Changing a minibinder against a NIPSNAP domain-containing protein

The target was a NIPSNAP domain-containing protein from Pseudomonadota, possibly a single domain of it: MIVEQRTYTLHPGNIPSFMALYQNEGLPIQRQYLKRMLGYYMSEIGELNQLIHLWGYNSFEERLEVRQLMRDDPAFQVYWQKVQPLIQHQKTCILLPAPVFRQRLDTFVEVIDASQS

The starting minibinder had this sequence: HIDLEALSSEELKEIIREMLRNSSAIEEIVRSMPGSIGEKASRLLAHMRKSFRIFEKAEKSGSEIDKEDLRLAVEYLMRLQEQIAELARESAEQ

Here is the predicted structure of the unmutated complex.
């Protein structure tokens, strides 16, 4: 399993607007394609105006495939056009779970996967 | 020594197309590796092939591919190719 960390730096003051659009429009669409949200955080202190969110995939190829399917969805395209102006910068990196955390992560993923029935 | 972040989407696609065009040479190298080294190289090659099929499908359907996804795919494919090359050198040293 791999973990994708996505970091969005938003223009100042846009976290509430982004999160409202995400909760009401983006998340229902994204949930159809991306099954394993491992974390989703808003910056509080330090570097401000950031969203940091973590996603699990079985492989890098799966990540490429499912994200392309999501981006091809016209409903996602409409959502993305609304939130894209709120984003100043975005970064992505691919991580491996550290061995010390792996068992806890696997347990969490089992709960997530069971909830997808 | 390519700065992938400086490249356009079309430049990144061309790198993937070039890697795909060259993949038959990589396949032949992998077929020449015996034993457990060959098995490991074959698994890396399978990952490369799947990534190429995903890219080809997206291009054939006219799908817009996110520039960040193209950059990550190029980095992944380059890493896999480098790992196969390392295994080939190890195989030749025996």
């Amino acid at each position: 399993m791999i973990v994708e960390q996505r970091t969005y730096t938003l223009h100042p003051g846009n976290i509430p607007s982004f999160m409202a659009l995400y909760q009401n429009e983006g998340l229902p669409i994204q949930r159809q394609y991306l099954k394993r949200m491992l974390g989703y955080y808003m910056s509080e202190i330090g570097e401000l105006n950031q969203l940091i969110h973590l996603w699990g995939y079985n492989s890098f190829e799966e990540r490429l495939e499912v994200r392309q399917l999501m981006r091809d969805d016209p409903a996602f395209q409409v959502y993305w056009q609304k939130v894209q102006p709120l984003i100043q910068h975005q970064k992505t990196c691919i991580l491996l779970p550290a061995p010390v955390f792996r068992q806890r992560l696997d347990t969490f993923v089992e709960v997530i996967d069971a909830s997808q029935s | 020594h390519i700065d992938l972040e400086a490249l356009s989407s079309e430049e990144l696609k061309e790198i993937i197309r070039e890697m795909l065009r060259n993949s038959s040479a990589i396949e032949e190298i992998v077929r020449s590796m015996p034993g457990s080294i060959g098995e490991k190289a074959s698994r890396l090659l399978a990952h490369m092939r799947k990534s190429f099929r995903i890219f080809e499908k997206a291009e054939k359907s006219g799908s817009e591919i996110d520039k960040e996804d193209l950059r990550l795919a190029v980095e992944y494919l380059m890493r896999l190719q480098e790992q196969i090359a390392e295994l080939a050198r190890e195989s030749a040293e025996q």

All structures and binding effects described here were computed, and none was measured.

In round 1, K50E and S51G were predicted to render the binder less potent than the parent sequence. In the binder's second helix, Glu50 rested against target Glu61 as Lys50 had, but brought a negative charge close to target Glu65. Gly51, like the serine before it, only grazed that Glu61. Charge repulsion and glycine's poor helix propensity may have outweighed new salt bridges from binder Arg53 and Lys57 to target Glu65. Both changes were dropped.

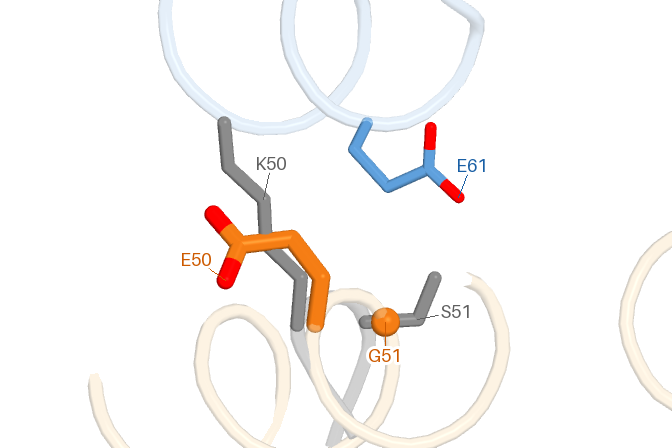
K50E and S51G beside target Glu61, with old side chains in gray, new ones in orange and target residues in blue. Each close-up shows one of several predicted models, with close polar atoms joined by dashes; only those that persist from model to model count as bonds in the text.

With A58M and D66E in round 2, predicted binding came out about equal to that of the parent sequence. Binder Met58 lay against target Gln68, as the alanine had. In the loop between the binder's second and third helices, Glu66 kept the aspartate's salt bridge to target Arg71 and added a hydrogen bond to target Gln90. The longer side chains mostly repeated existing contacts, and neither was kept.

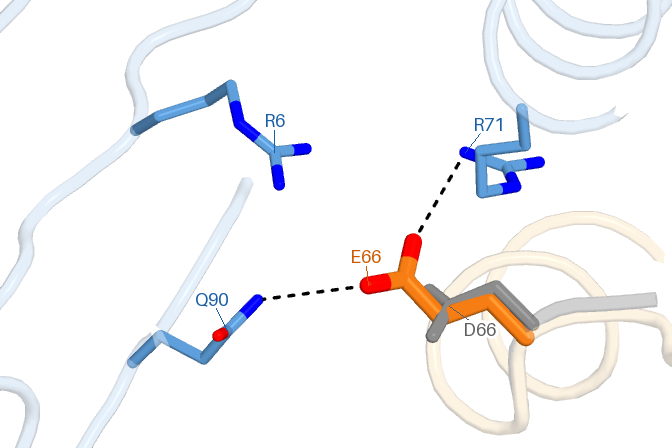
D66E with target Arg6, Arg71 and Gln90.

For round 3, the model said that K50N, S51Y and S63H weakened the interface. Binder Asn50 stayed against target Glu61, and the larger Tyr51 reached target Glu61 and Leu64. However, His63 in the binder's loop lost the serine's hydrogen bond to target Asp72, and binder Tyr76 no longer packed against target Glu61. These losses may have mattered more than the added bulk, and the parent sequence stayed.

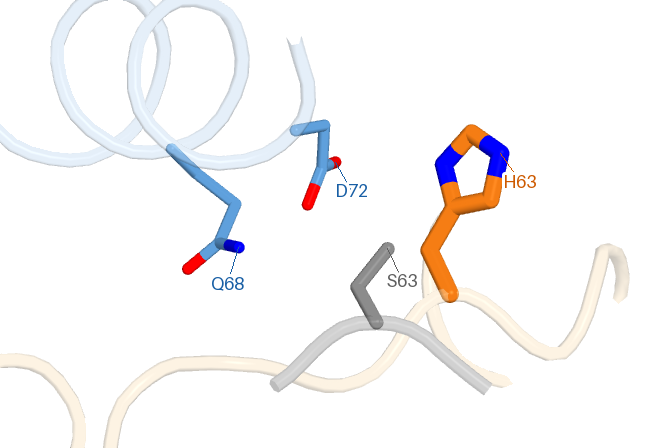
S63H with target Gln68 and Asp72.

Round 4 introduced I54L, L72I and Y76G, and of the two sequences, the parent was by far the better predicted binder. The variant could not be placed reliably on the target. In the parent, binder Ile54 had contacted target Glu61, Leu64 and Glu65, while on the third helix Leu72 and Tyr76 both covered target Phe60. Removing the tyrosine ring and reshaping two aliphatic side chains probably disrupted this largely hydrophobic center.

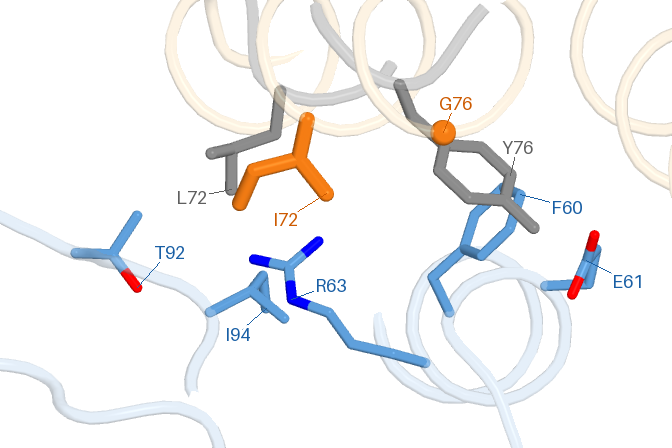
L72I and Y76G with target Phe60, Glu61, Thr92 and Ile94.

In round 5, S63E and D66E decreased the binder's predicted affinity. Binder Glu66 preserved the salt bridge to target Arg71, but Glu63 replaced a hydrogen bond to target Asp72 with a nearby like charge. Since D66E had been part of a neutral pair in round 2, repulsion at position 63 was the likelier cause. Neither change was retained.

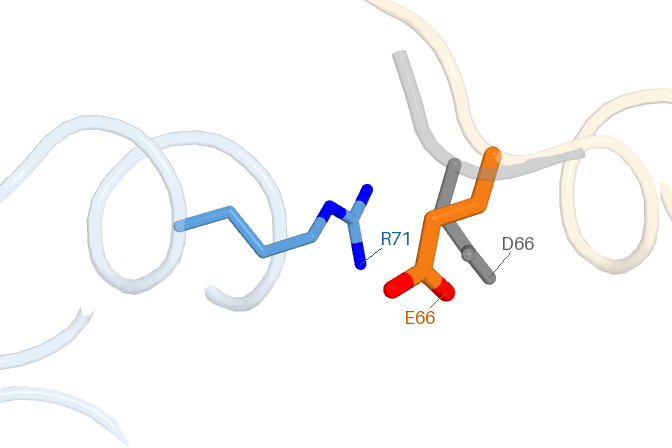
D66E with target Arg71.

When S63K and A73L were applied in round 6, binding was expected to strengthen. Binder Lys63 formed a salt bridge with target Asp72, offering the opposite charge where glutamate had offered the same one. On the binder's third helix, Ala73 had hardly reached target Phe60, whereas Leu73 packed against it. Binder Asp69 also gained contact with target Leu64, though a backbone hydrogen bond from binder Glu64 to target Gln68 was lost. Either change could have supplied the gain, and both entered the parent sequence.

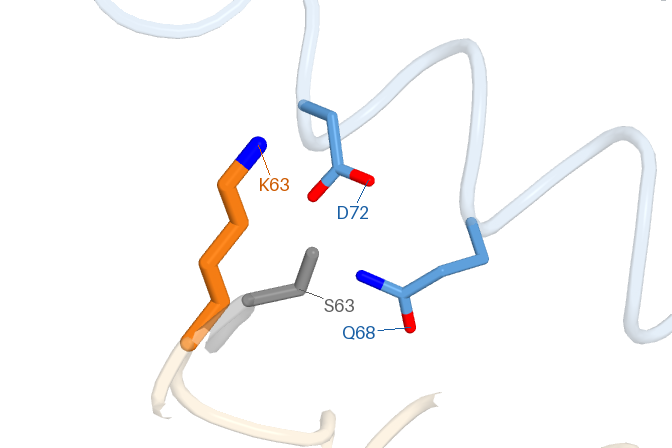
S63K with target Gln68 and Asp72.

In round 7, K50M, D66E and L72A were predicted to make the binder far less potent than the new parent sequence. Binder Met50 kept its contact with target Glu61, and Glu66 formed a salt bridge with target Arg71. But Leu72 had spanned target Phe60 and the strand residues Thr92 and Ile94, and Ala72 reached only Phe60. The lost packing plausibly explained much of the decline, and the variant was discarded.

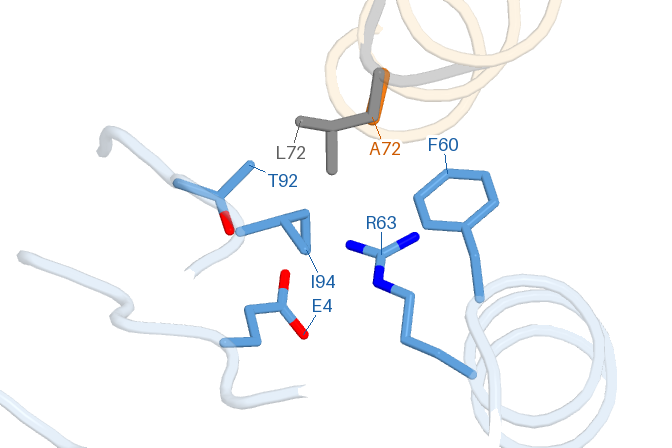
L72A with target Phe60, Thr92 and Ile94.

With E68D and D69L in round 8, computed binding came out far weaker than for the parent sequence, and no dependable bound structure emerged. Early in the binder's third helix, Glu68 had touched target Thr92, and Asp69 had formed salt bridges with target Arg63 and Arg71. Leucine could not pair with those arginines, and the shorter Asp68 may have lacked reach. Both changes were set aside.

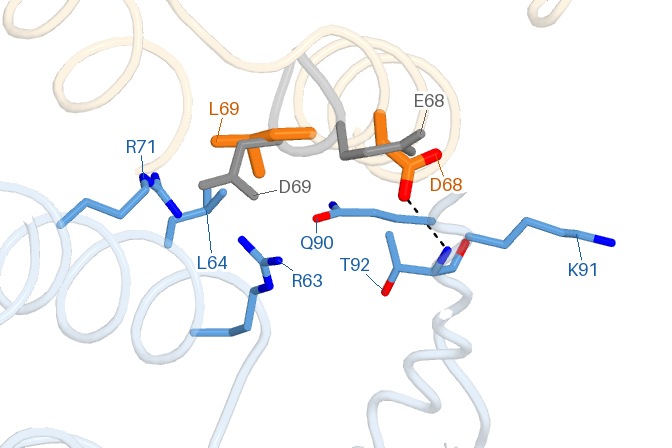
E68D and D69L with target Arg63, Arg71 and Thr92.

According to the model, D69E and L72Y in round 9 greatly weakened the interface relative to the parent sequence, which was kept. The variant's position on the target was again uncertain. Binder Glu69 retained the charge suited to target Arg63 and Arg71 but was longer, while Tyr72 was bulkier than the leucine beside target Phe60. Either could have spoiled a close fit.

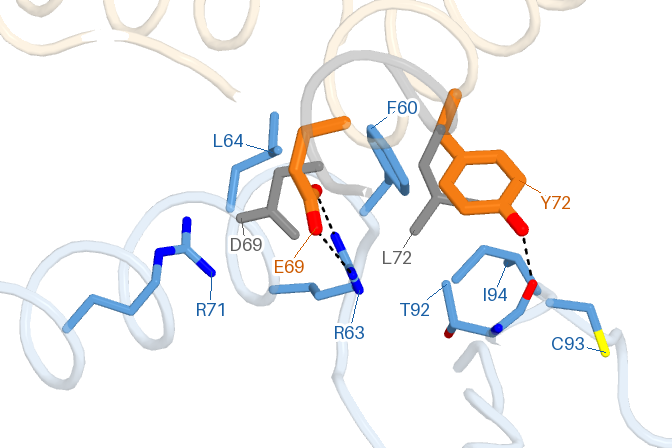
D69E and L72Y with target Phe60, Arg63, Arg71 and Thr92.

Round 10 tried D66E and L72R, and the parent sequence remained much the better predicted binder. Binder Glu66 again paired with target Arg71. Binder Arg72 still touched target Phe60 and Thr92 and hydrogen-bonded to the Thr92 backbone, but lost target Ile94. The binder's own Arg71 also lost its bond to that backbone. A charged group seemed a poor replacement for leucine on this mostly nonpolar patch.

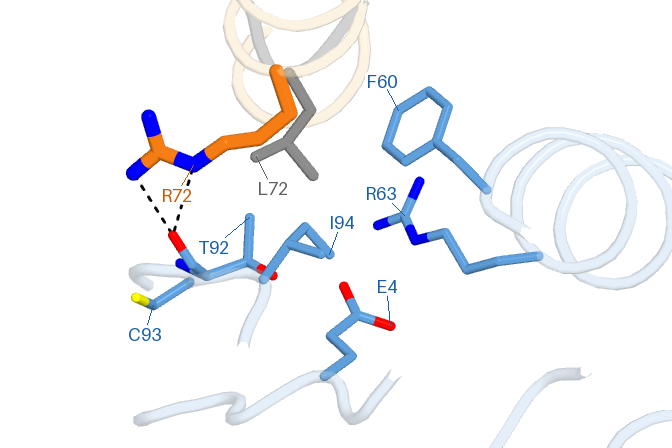
L72R with target Phe60, Thr92 and Ile94.

In round 11, A58F and D66A increased the binder's predicted affinity over the parent sequence. Binder Ala58 had made no consistent contact in that parent, whereas the Phe58 ring lay against target Leu64 and Gln68. Binder Asp66 had by then only brushed target Arg71, so Ala66 gave up little and packed against the arginine. The backbone hydrogen bond from binder Glu64 to target Gln68 also returned. Added hydrophobic contact was a plausible cause, and both changes were carried forward.

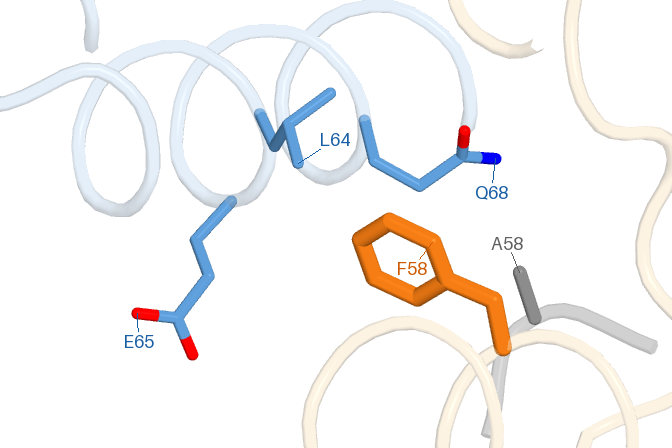
A58F with target Leu64, Glu65 and Gln68.

When E64S, I65A and L72Y were applied in round 12, binding was expected to fall far below that of the parent sequence. In the binder's loop, Ser64 lost the backbone hydrogen bond to target Gln68, and Ala65 remained as peripheral as the isoleucine. Binder Tyr72 kept the leucine's contacts and added hydrogen bonds to target Thr92 and the Cys93 backbone. Yet binder Ile54 and Phe58 came away from target Leu64, and Leu73 from target Phe60. The larger ring may have gained its bonds by displacing the surrounding packing. The variant was dropped.

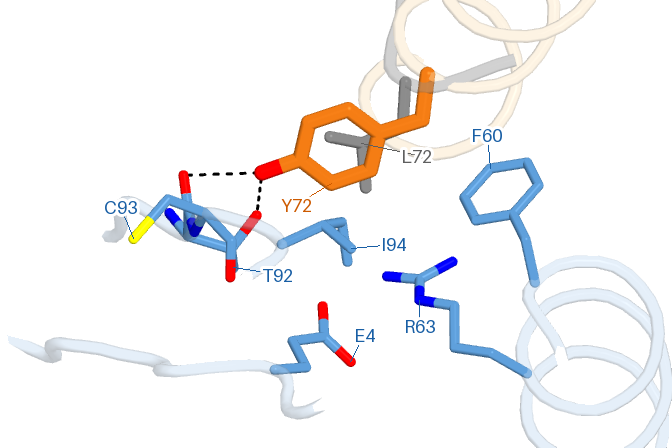
L72Y with target Phe60, Thr92, Cys93 and Ile94.

In round 13, H47E, I54P and F58L were predicted to leave the binder far less potent than the parent sequence. Binder Glu47 lost the histidine's hydrogen bond to target Glu61, and binder Ser51 and Tyr76 lost theirs too, although Arg53 gained a salt bridge to it. Binder Leu58 touched target Gln68 but no longer Leu64. Pro54 kept the isoleucine's contacts, but proline may have distorted the binder's second helix. None of these changes was kept.

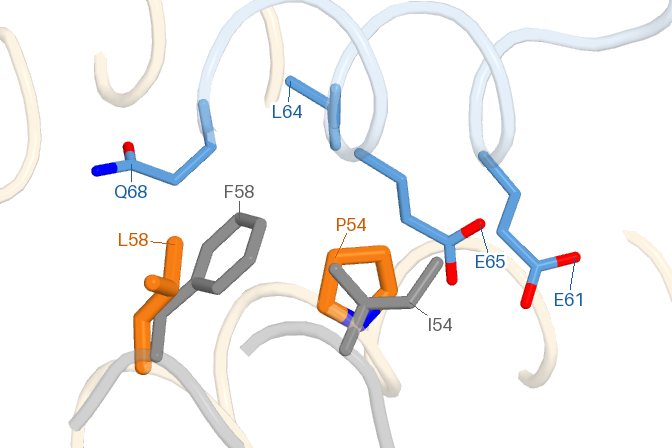
I54P and F58L with target Glu61, Leu64, Glu65 and Gln68.

With K57V and Y76W in round 14, modelled binding came out weaker than for the parent sequence, which stayed. Binder Val57 could not maintain the lysine's salt bridge to target Glu65. Binder Trp76 still covered target Phe60 but lost the tyrosine's packing and hydrogen bond with target Glu61. Each change thus removed a partner for a target acid, which may explain the decline.

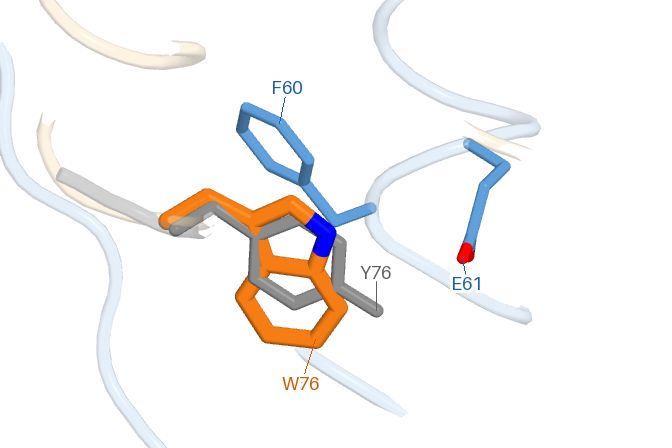
Y76W with target Phe60 and Glu61.

For round 15, the model said that M33I, K57R and F58I strengthened the interface relative to the parent sequence. Binder Arg57 preserved the salt bridge to target Glu65, and Ile58 kept contact with target Gln68 while giving up Leu64. Position 33, in a binder loop, had no lasting target contact before or after. Binder Glu68 gained a salt bridge to target Arg71, which may have helped, but the contacts did not clearly explain the gain. All three changes joined the parent sequence.

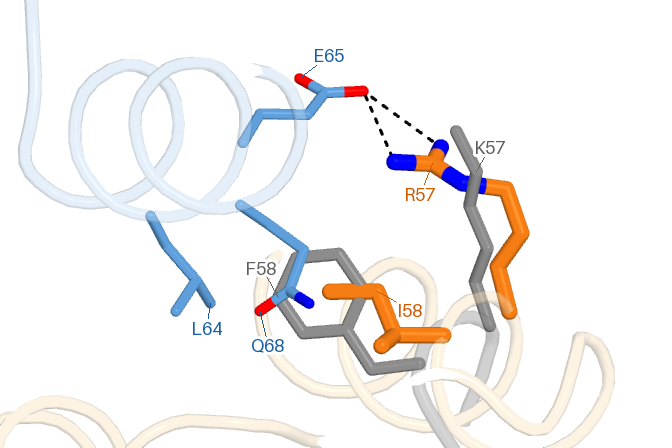
K57R and F58I with target Leu64, Glu65 and Gln68.

Round 16 tested K50H and S51Y, and the parent sequence was the better predicted binder by a wide margin. The variant had no trustworthy placement. In the parent, binder Lys50 had leaned on target Glu61 and Ser51 had hydrogen-bonded to it. Two rings may have crowded this acid while weakening the positive charge beside it, and neither was adopted.

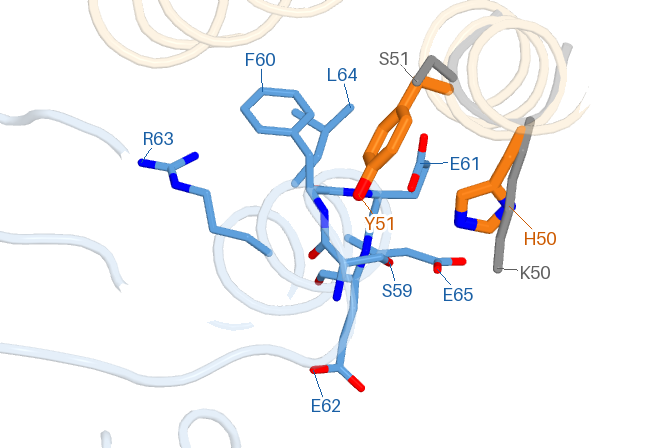
K50H and S51Y, laid onto the earlier design's pose, with target Phe60, Glu61, Leu64 and Glu65.

In round 17, S51E, I54P and L72A sharply decreased predicted affinity relative to the parent sequence, with no reliable complex obtained. Binder Glu51 put an acid where serine had bonded to target Glu61, Pro54 risked bending the helix, and Ala72 removed most of the side chain that had met target Phe60 and Thr92. Any of these could have contributed, and the variant was discarded.

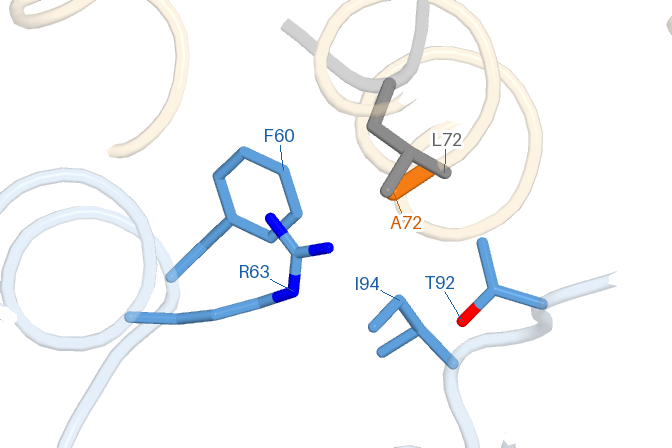
L72A with target Phe60, Thr92 and Ile94.

The best design was therefore the one from round 15, carrying M33I, K57R, A58I, S63K, D66A and A73L. It had a confidently modelled interface and was predicted to bind far better than the starting design.

Its sequence was: HIDLEALSSEELKEIIREMLRNSSAIEEIVRSIPGSIGEKASRLLAHMRKSFRIFERIEKSGKEIAKEDLRLLVEYLMRLQEQIAELARESAEQ

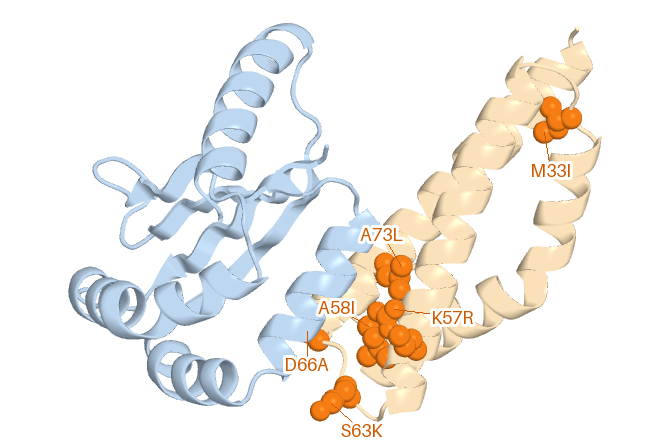
The whole final complex, with the target in pale blue, the binder in pale orange and side chains that differ from the start as orange spheres.

Overall, the predictions favored a hydrophobic center with matched charges around it, although changes always came in groups and no single effect was isolated. Binder Leu72, Leu73 and Tyr76 covered target Phe60, while Ile54 and Leu73 met target Leu64. Every variant that replaced Leu72 fared far worse. Position 58 did well with phenylalanine or isoleucine against target Gln68, and alanine sufficed at position 66.

On the target's acidic side, the predictions favored binder His47, Ser51 and Tyr76 as hydrogen-bond partners for target Glu61, with Lys50 alongside. They also favored a basic residue at position 57 for target Glu65 and lysine at position 63 near target Asp72. Binder Glu68 and Asp69 suited the target's basic cluster of Arg6, Arg63 and Arg71. The changes to avoid, on these predictions, were acids facing the target's acids, glycine or proline in the contacting helices, a large ring at position 51, and reshaping Leu72 or the Glu68 and Asp69 pair.